Mutating a minibinder against Giardia ankyrin repeat protein 1

The binder covers a surface of helices and loops on ankyrin repeat protein 1 from Giardia intestinalis. Tryptophan and phenylalanine rings from the loops lie beside glutamine, histidine and aspartate side chains from the helices. The structures and the effects on binding all come from a computer model, and none is measured.

Target sequence: MSAAEYGNLRAVKVLLKREGGMKTDDGKTALMYAAQYGRRECAEALLDKEGGMRANSGWTALMHAADNGCSDCVRLLVDKEDGMKTNNGWTALMHAAQSGHLECARLLMDKEKGMQTTREWFGFPPGTTALDIARRHGHDAIASLLE

Starting binder, 70 residues: NSSSSPANETPEEREEREKRDRQAAYAMGGIMAKQMAKELGIDDPDKKYQIFYGFVKILMAMARAANEQQ

The predicted pose of the binder on its target:
């Protein structure tokens, strides 16, 4: 996990051959850490083995990349992981909208615009969209994009 | 139109103040939540958001209380 977090591609390739697909106690994978920290080359190396996997919370690597503004990783992950929701019903686009990452939102909108949350979470009722979230946070550029 | 005193602010001035207070609460809440998550070793993003919205709620309450003492 640490190699993917710090972008050590050589170490990641060695560990992948020996331990690929391992999860932490929280269900996080090396791909999720690479996406969280914007380590695109490490994420690319891990994608075939670990793409589409979910942490125990339902978080995906795409969601981690979107939440942290890592647009190169979003571009890498979107075709495999788009449309997935956390256990609380949130998509990667919703996390990009919450955290204010316009380029990530742009990359995700064609696939996820209009998707709705499935339960109440942080004061957002069921049926909340990424547009609603962007508006509450005052992310006007993202709100304009999603209107 | 008495915009020279806080006690006499117009509805437009109040709305702008409240928007400013909200944006400040979001900015400060983000700083405080990042620091607390770091100090407590919290990496779970759902817990980080819980901390963030908790700080925002407190900061907004403080802003409202300060305005009411005017």
């Amino acid at each position: 996990m640490s190699a993917a977090e710090y972008g050590n591609l050589r170490a990641v390739k060695v560990l992948l051959k020996r331990e690929g697909g391992m999860k932490t106690d929280d269900g996080k994978t090396a791909l999720m850490y690479a996406a969280q920290y914007g380590r695109r080359e490490c994420a690319e190396a891990l994608l075939d083995k670990e793409g589409g996997m979910r942490a125990n919370s339902g978080w995906t690597a795409l969601m981690h990349a979107a939440d942290n503004g890592c647009s190169d990783c979003v571009r890498l992950l979107v075709d495999k992981e788009d449309g997935m929701k956390t256990n609380n019903g949130w998509t990667a686009l919703m996390h990009a909208a919450q955290s204010g990452h316009l380029e990530c939102a742009r990359l995700l909108m064609d696939k996820e615009k209009g998707m709705q949350t499935t339960r109440e979470w942080f004061g957002f009722p069921p049926g909340t969209t990424a547009l609603d979230i962007a508006r509450r946070h005052g992310h006007d550029a993202i709100a304009s994009l999603l209107e | 139109n008495s915009s020279s005193s806080p006690a006499n602010e117009t509805p437009e001035e109040r709305e702008e103040r409240e928007k400013r207070d909200r944006q400040a609460a979001y900015a400060m809440g983000g700083i405080m939540a990042k620091q607390m998550a770091k100090e407590l070793g919290i990496d779970d993003p759902d817990k980080k958001y819980q901390i963030f919205y908790g700080f925002v709620k407190i900061l907004m309450a403080m802003a409202r209380a300060a305005n009411e003492q005017q």

At the start, binder Tyr26 in the first helix rests on target His137, and binder Asp43 in a loop pairs with target Lys28. The binder's second helix supplies Pro45, Asp46, Tyr49, Gln50, Phe52 and Tyr53, which run from target Trp59 past Phe122 to His137. Each variant is made from the best design so far, called the parent, and compared with it.

D43N/Y49E is predicted to be strongly damaging. In the parent, binder Asp43 forms a salt bridge with target Lys28, while binder Tyr49 lies against target Trp59, Gln98 and Phe122 and hydrogen bonds to Asp67, Gln98 and Ser99. The variant has no reliable modelled pose. Losing either the charge pair or the ring could be responsible.

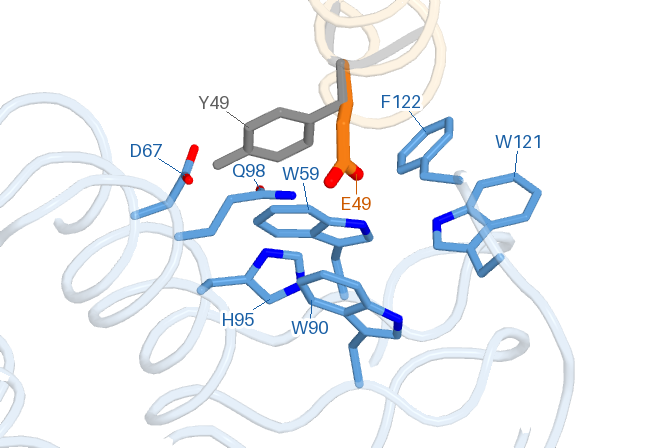
Y49E overlaid on the parent's pose, with the old side chain gray, the new one orange and target residues, including Trp59, Asp67 and Phe122, blue. Throughout, dashed lines are the polar contacts of just the one model drawn; a bond that most other predictions lack is treated as absent in the text.

Y26I/Q50K also brings severe predicted damage. Binder Tyr26 and Gln50 originally touch target His137 and Phe122, respectively. The mutations remove a flat ring from one contact and add a charge to the other, but the model cannot place this binder with confidence, so the cause stays open.

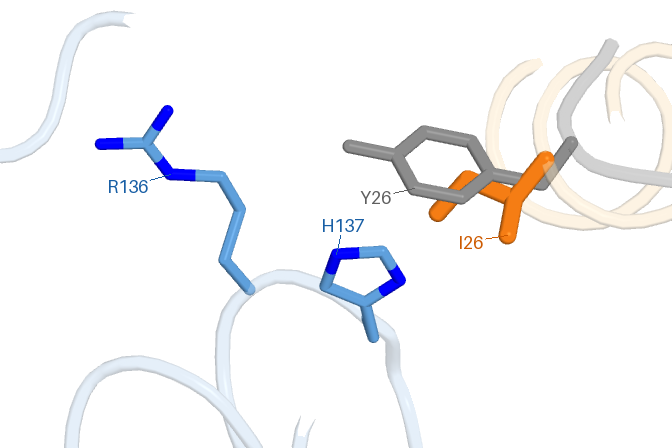
Y26I on the parent's pose, beside target Arg136 and His137.

F52W/Y53F is computed to be highly damaging. Both parent rings meet target His137, and binder Tyr53 hydrogen bonds to it and to target Gln98. Phenylalanine lacks the hydroxyl for such bonds, and tryptophan may crowd position 52. No dependable pose is available to distinguish these ideas.

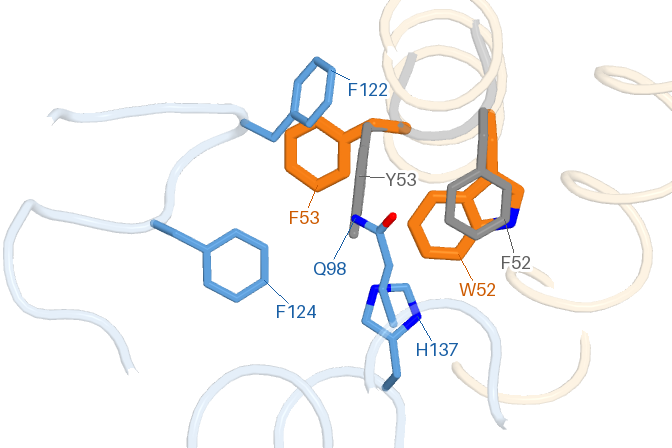
F52W/Y53F on the parent's pose, with target Gln98, Phe122 and His137.

P45V/Y49N is expected to be very damaging. Binder Pro45 normally sits against target Trp59 and His64, near the start of its helix, where proline's rigid backbone is often comfortable. Valine gives up that constraint, and asparagine is probably too short to replace binder Tyr49. The variant's placement is uncertain.

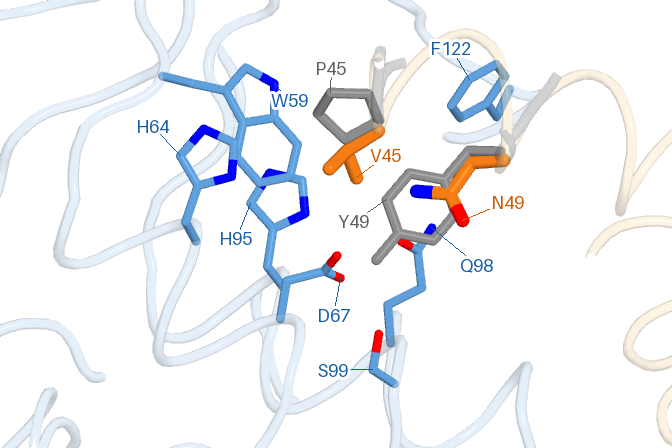
P45V/Y49N on the parent's pose, near target Trp59, His64 and Gln98.

Two aspartates at those positions, P45D/Y49D, are likewise predicted to be severely damaging. No convincing complex emerges. Carboxylates are costly to shield from water, so they plausibly suit target Trp59 and Phe122 poorly, and target Asp67 may repel them.

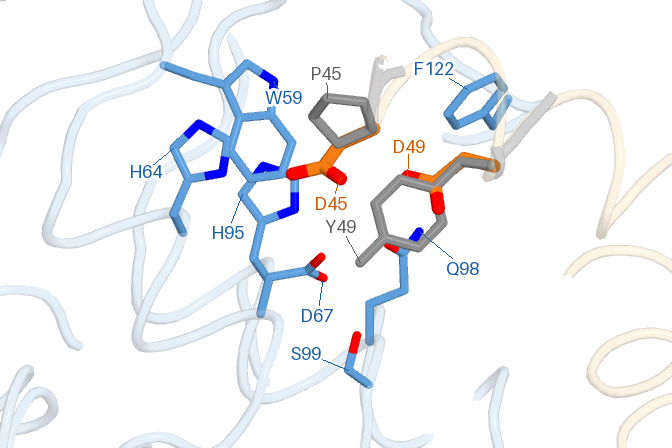
P45D/Y49D on the parent's pose, near target Trp59, Asp67 and Phe122.

The model finds D43K/F52Q strongly damaging. Lysine replaces the binder's acidic partner for target Lys28 with a like charge, and glutamine takes away a binder ring that rests on target His137. Repulsion is a reasonable guess, although there is no trustworthy pose and neither mutation is tested alone.

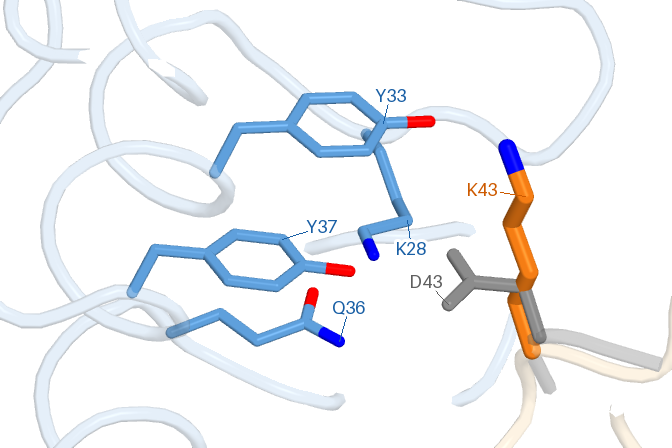
D43K on the parent's pose, with target Lys28, Tyr33, Gln36 and Tyr37.

D46R/Y49Q is predicted to do heavy damage. In the parent, binder Asp46 both touches target Trp59 and hydrogen bonds to it. Arginine is much longer, and its side chain cannot accept a hydrogen bond from a tryptophan ring. Glutamine at binder position 49 keeps a polar tip but loses the broad face that tyrosine presents to target Trp59 and Phe122. Either change might explain why the model no longer settles on a placement.

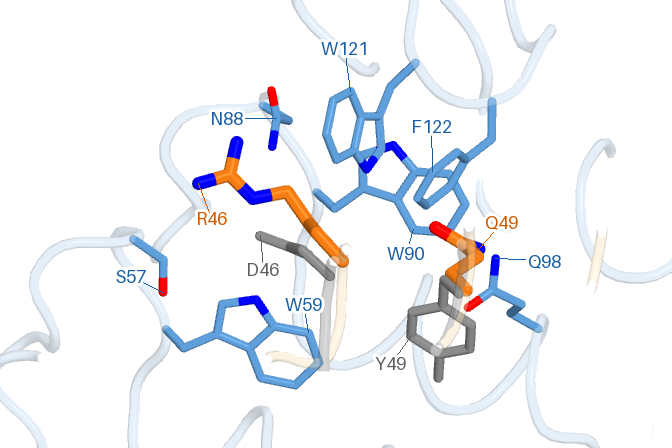
D46R/Y49Q on the parent's pose, with target Trp59, Trp90, Gln98 and Phe122.

R22E/F52Q is predicted to be strongly advantageous and becomes the parent. Binder Arg22 has no steady target contact, whereas Glu22 lies against target Arg136 and forms a salt bridge with it. Binder Gln23 gains a hydrogen bond to the backbone of target Arg135 and a contact with Gly138. Binder Gln52 only grazes target His137. The new charge pair is an attractive explanation, though removing the phenylalanine may contribute. Since F52Q appears here too, suspicion for the damage from D43K/F52Q falls more on the lysine.

Other contacts shift as well. Binder Tyr49 now sits among target Trp90, Gln98, Phe122 and His137, and hydrogen bonds to His137. Binder Tyr53 keeps only target Phe122, while binder Tyr26 adds target Arg136 and binder Asp46 adds target Trp121.

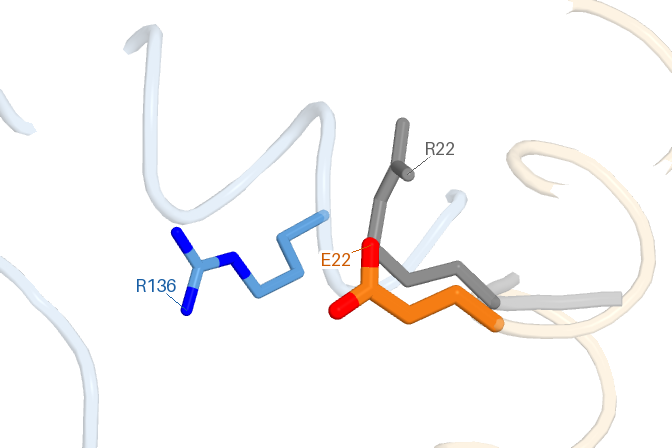
R22E beside target Arg136, with the earlier binder laid onto the variant's pose.

D46E/Y49F is predicted to be very damaging, conservative as both mutations look. Binder Glu46 retains the aspartate's contacts with target Trp59 and Trp121 and adds a hydrogen bond to Asn88. Binder Phe49 stays against target Trp90, Gln98 and Phe122 and reaches Trp121 and Phe124, but it loses both the packing and the hydrogen bond with His137. The missing hydroxyl may matter, or the longer acid may sit less comfortably. Evidently, extra contacts do not guarantee a better prediction.

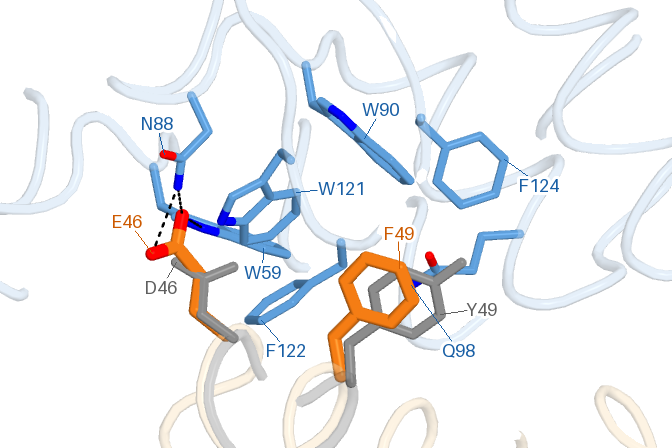
D46E/Y49F among target Trp59, Asn88, Trp90, Trp121 and Phe122.

With E22P/Q23R, the expected damage is large. Binder Pro22 still touches target Arg136 but cannot form the glutamate's salt bridge. Binder Arg23 remains against target Gly138 without the glutamine's hydrogen bond to the Arg135 backbone. The first helix thus stays in contact while losing its polar links, a likely source of the penalty. Proline may also strain that helix, since it has no backbone amide hydrogen to donate.

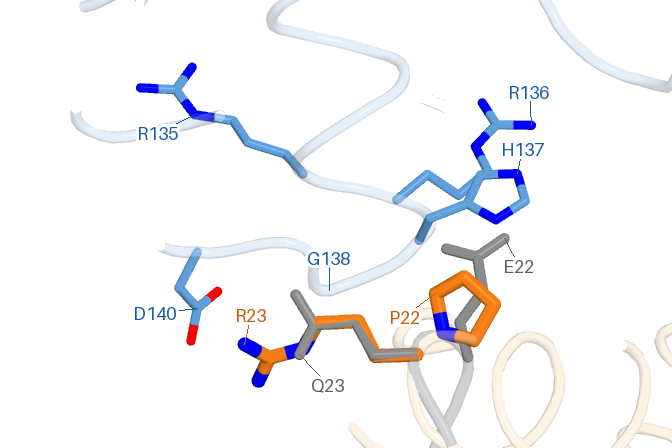
E22P/Q23R next to target Arg135, Arg136 and Gly138.

The model rates Y49I/Q52L as severely damaging. Binder Ile49 touches target Trp121 and Phe122, giving up the tyrosine's contacts with Trp90, Gln98 and His137, and binder Leu52 merely brushes target Gln98 and His137. Binder Tyr53 picks up target Phe124 and His137, but binder Glu22 stops resting on target Arg136, and binder Gln23 loses its bond to the target backbone. A short, branched side chain probably cannot fill the tyrosine's place, and the interface appears to rearrange as a result.

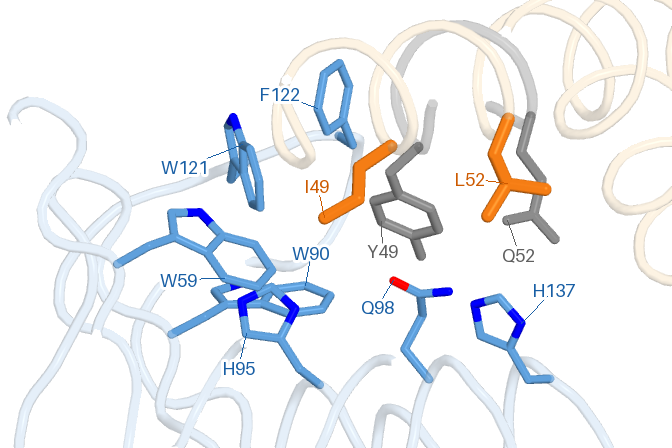
Y49I/Q52L with target Trp90, Gln98, Trp121, Phe122 and His137.

Q23S/D46Y is predicted to be highly damaging. Serine may be too short to reach the backbone of target Arg135 as binder Gln23 does. Tyrosine puts a bulky ring where binder Asp46 fits against target Trp59 and Trp121. Both explanations rest on the parent's structure, because the variant's own pose is unreliable.

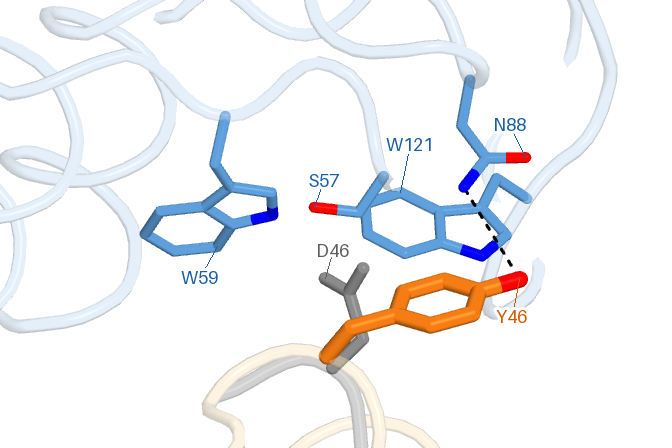
D46Y near target Ser57, Trp59, Asn88 and Trp121.

Q23M/D46E comes out as strongly damaging in the model. Binder Met23 keeps the contact with target Gly138 but lacks the amide that bonds to the Arg135 backbone. Binder Glu46 again adds a hydrogen bond to target Asn88. Binder Tyr49, although unchanged, leaves target His137 for Asp67 and His95. Both variants carrying D46E lose the contact between binder position 49 and target His137, which suggests that the longer acid displaces the helix, although each also carries a second mutation.

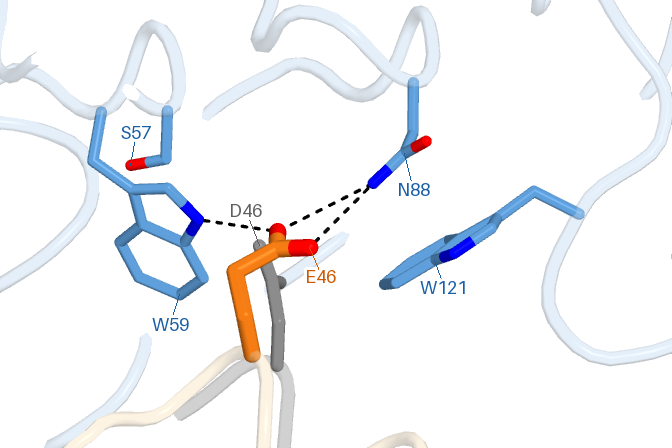
D46E beside target Ser57, Trp59, Asn88 and Trp121.

For Y49V/Q52F, severe damage is predicted, and no credible pose is found. Valine has neither the reach nor the hydroxyl with which binder Tyr49 spans target Trp90, Gln98, Phe122 and His137. Restoring the starting phenylalanine at binder position 52 does not compensate and may carry a cost of its own.

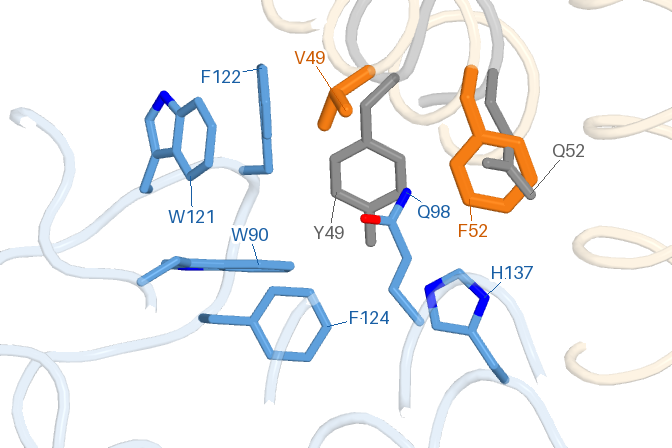
Y49V/Q52F with target Trp90, Gln98, Phe122 and His137.

Q52N/Y53H is predicted to be damaging, though more moderately. Binder Asn52 skims target His137 much as the glutamine does, and binder His53 keeps the tyrosine's contact with target Phe122. The contacts therefore do not explain the result. One possibility is that the smaller, more polar histidine covers the target's phenylalanine less well.

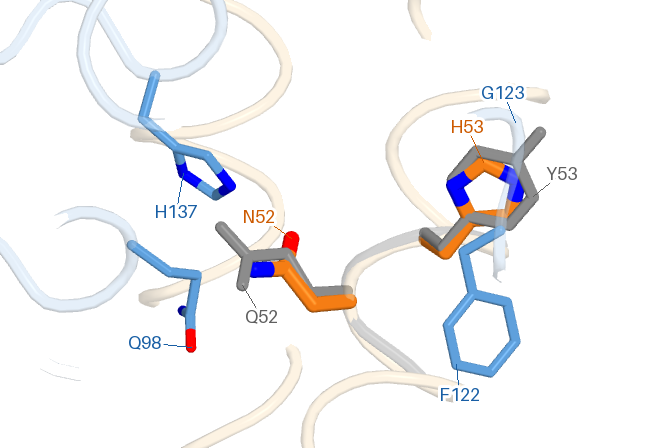
Q52N/Y53H near target Gln98, Phe122 and His137.

Y26K/P45D is expected to be very damaging. Lysine brings a positive charge to the spot where binder Tyr26 lies on target Arg136 and His137. Aspartate brings a negative one to the spot where binder Pro45 meets target Trp59 and His64, close to Asp67. Each could be repelled by a like charge, but the complex is too uncertain to show this.

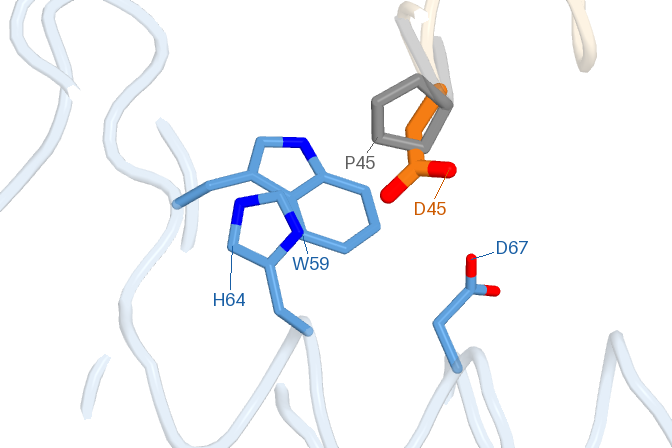
P45D on the parent's pose, with target Trp59, His64 and Asp67.

Y26L/Y53W is predicted to be advantageous, and it takes over as the parent. Binder Leu26 preserves the tyrosine's contacts with target Arg136 and His137, so a ring is not essential there. Binder Trp53 stays on target Phe122 and also reaches Arg136. The larger ring plausibly helps by bridging these residues, as tryptophan packs well against both aromatic and arginine side chains. The leucine may share in the gain.

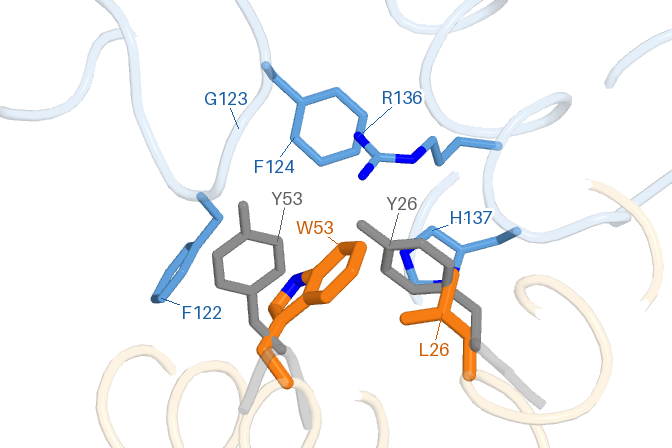
Y26L/Y53W with target Phe122, Arg136 and His137.

P45V/Q52S is computed to be strongly damaging, leaving the binder without a dependable placement. Binder Gln52 has only a marginal contact with target His137, so the more likely cause is the loss of binder Pro45 from target Trp59 and His64. That reading agrees with the earlier replacements of the proline, though an effect of the serine cannot be excluded.

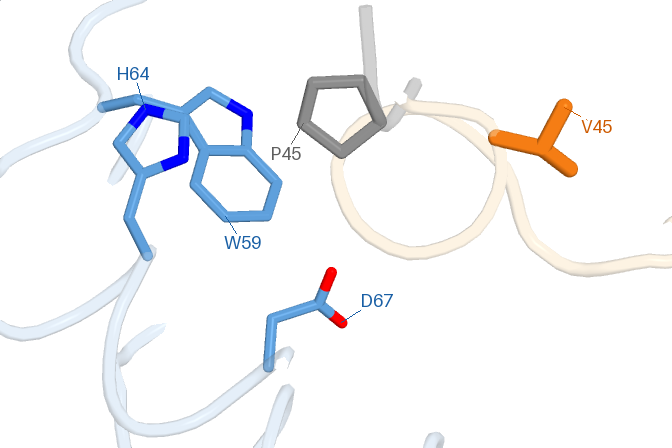
P45V on the parent's pose, beside target Trp59, His64 and Asp67.

P45Y/Y49I is predicted to be severely damaging. Tyrosine may be too large for the place that binder Pro45 occupies against target Trp59 and His64, while isoleucine removes the ring of binder Tyr49 and its hydrogen bond to target His137. The model offers no firm pose from which to apportion the loss.

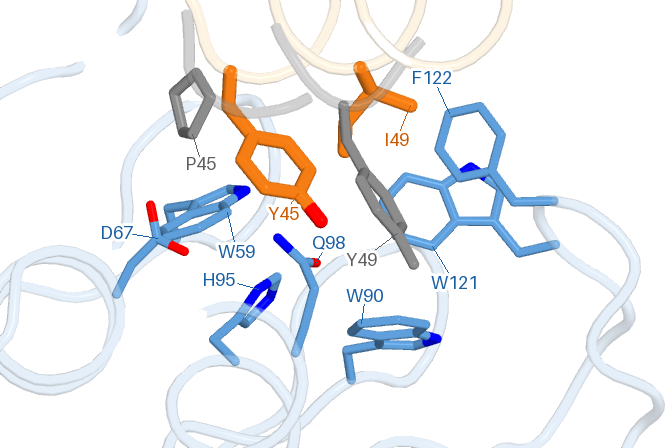
P45Y/Y49I on the parent's pose, among target Trp59, Trp90, Gln98 and Phe122.

The best design overall carries R22E/Y26L/F52Q/Y53W. Together these mutations are predicted to be strongly advantageous over the start, and the interface is modelled with confidence.

Final binder: NSSSSPANETPEEREEREKRDEQAALAMGGIMAKQMAKELGIDDPDKKYQIQWGFVKILMAMARAANEQQ

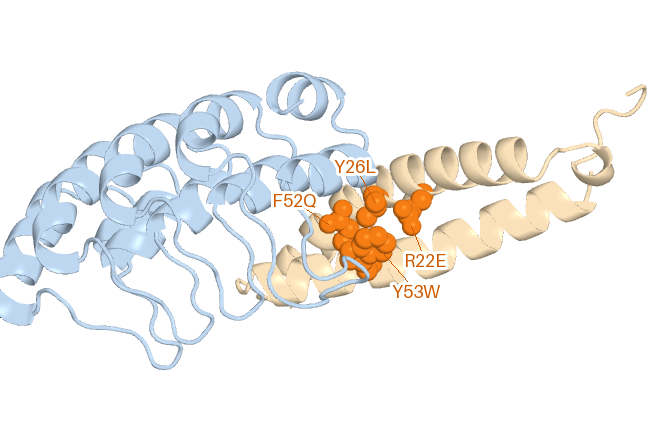
The whole final complex, with the target pale blue, the binder pale orange and the side chains that differ from the start as orange spheres.

Because the mutations come in pairs, preferences at single positions are inferences. On the binder's first helix, the predictions favor an acid at 22 to pair with target Arg136, a glutamine at 23 to bond to the backbone of target Arg135, and an uncharged packing residue, leucine or tyrosine, at 26. Around the start of the second helix, they favor binder Asp43 against target Lys28 and Gln36, a compact binder Pro45 against target Trp59 and His64, and a short acid, binder Asp46, against target Trp59 and Trp121.

In the middle of the interface, the predictions favor tyrosine at binder position 49, with its ring among target Trp90, Gln98 and Phe122 and a hydrogen bond to His137. Every variant that replaces it fares much worse. Binder Gln50 and a large aromatic at 53, tryptophan in the best design, cover target Phe122, while position 52 can be a glutamine that makes little contact. The changes to avoid, by these predictions, are positive charges facing target Lys28 or Arg136, longer side chains at binder position 46, loss of the polar links at 22 and 23, and replacement of binder Pro45 or Tyr49.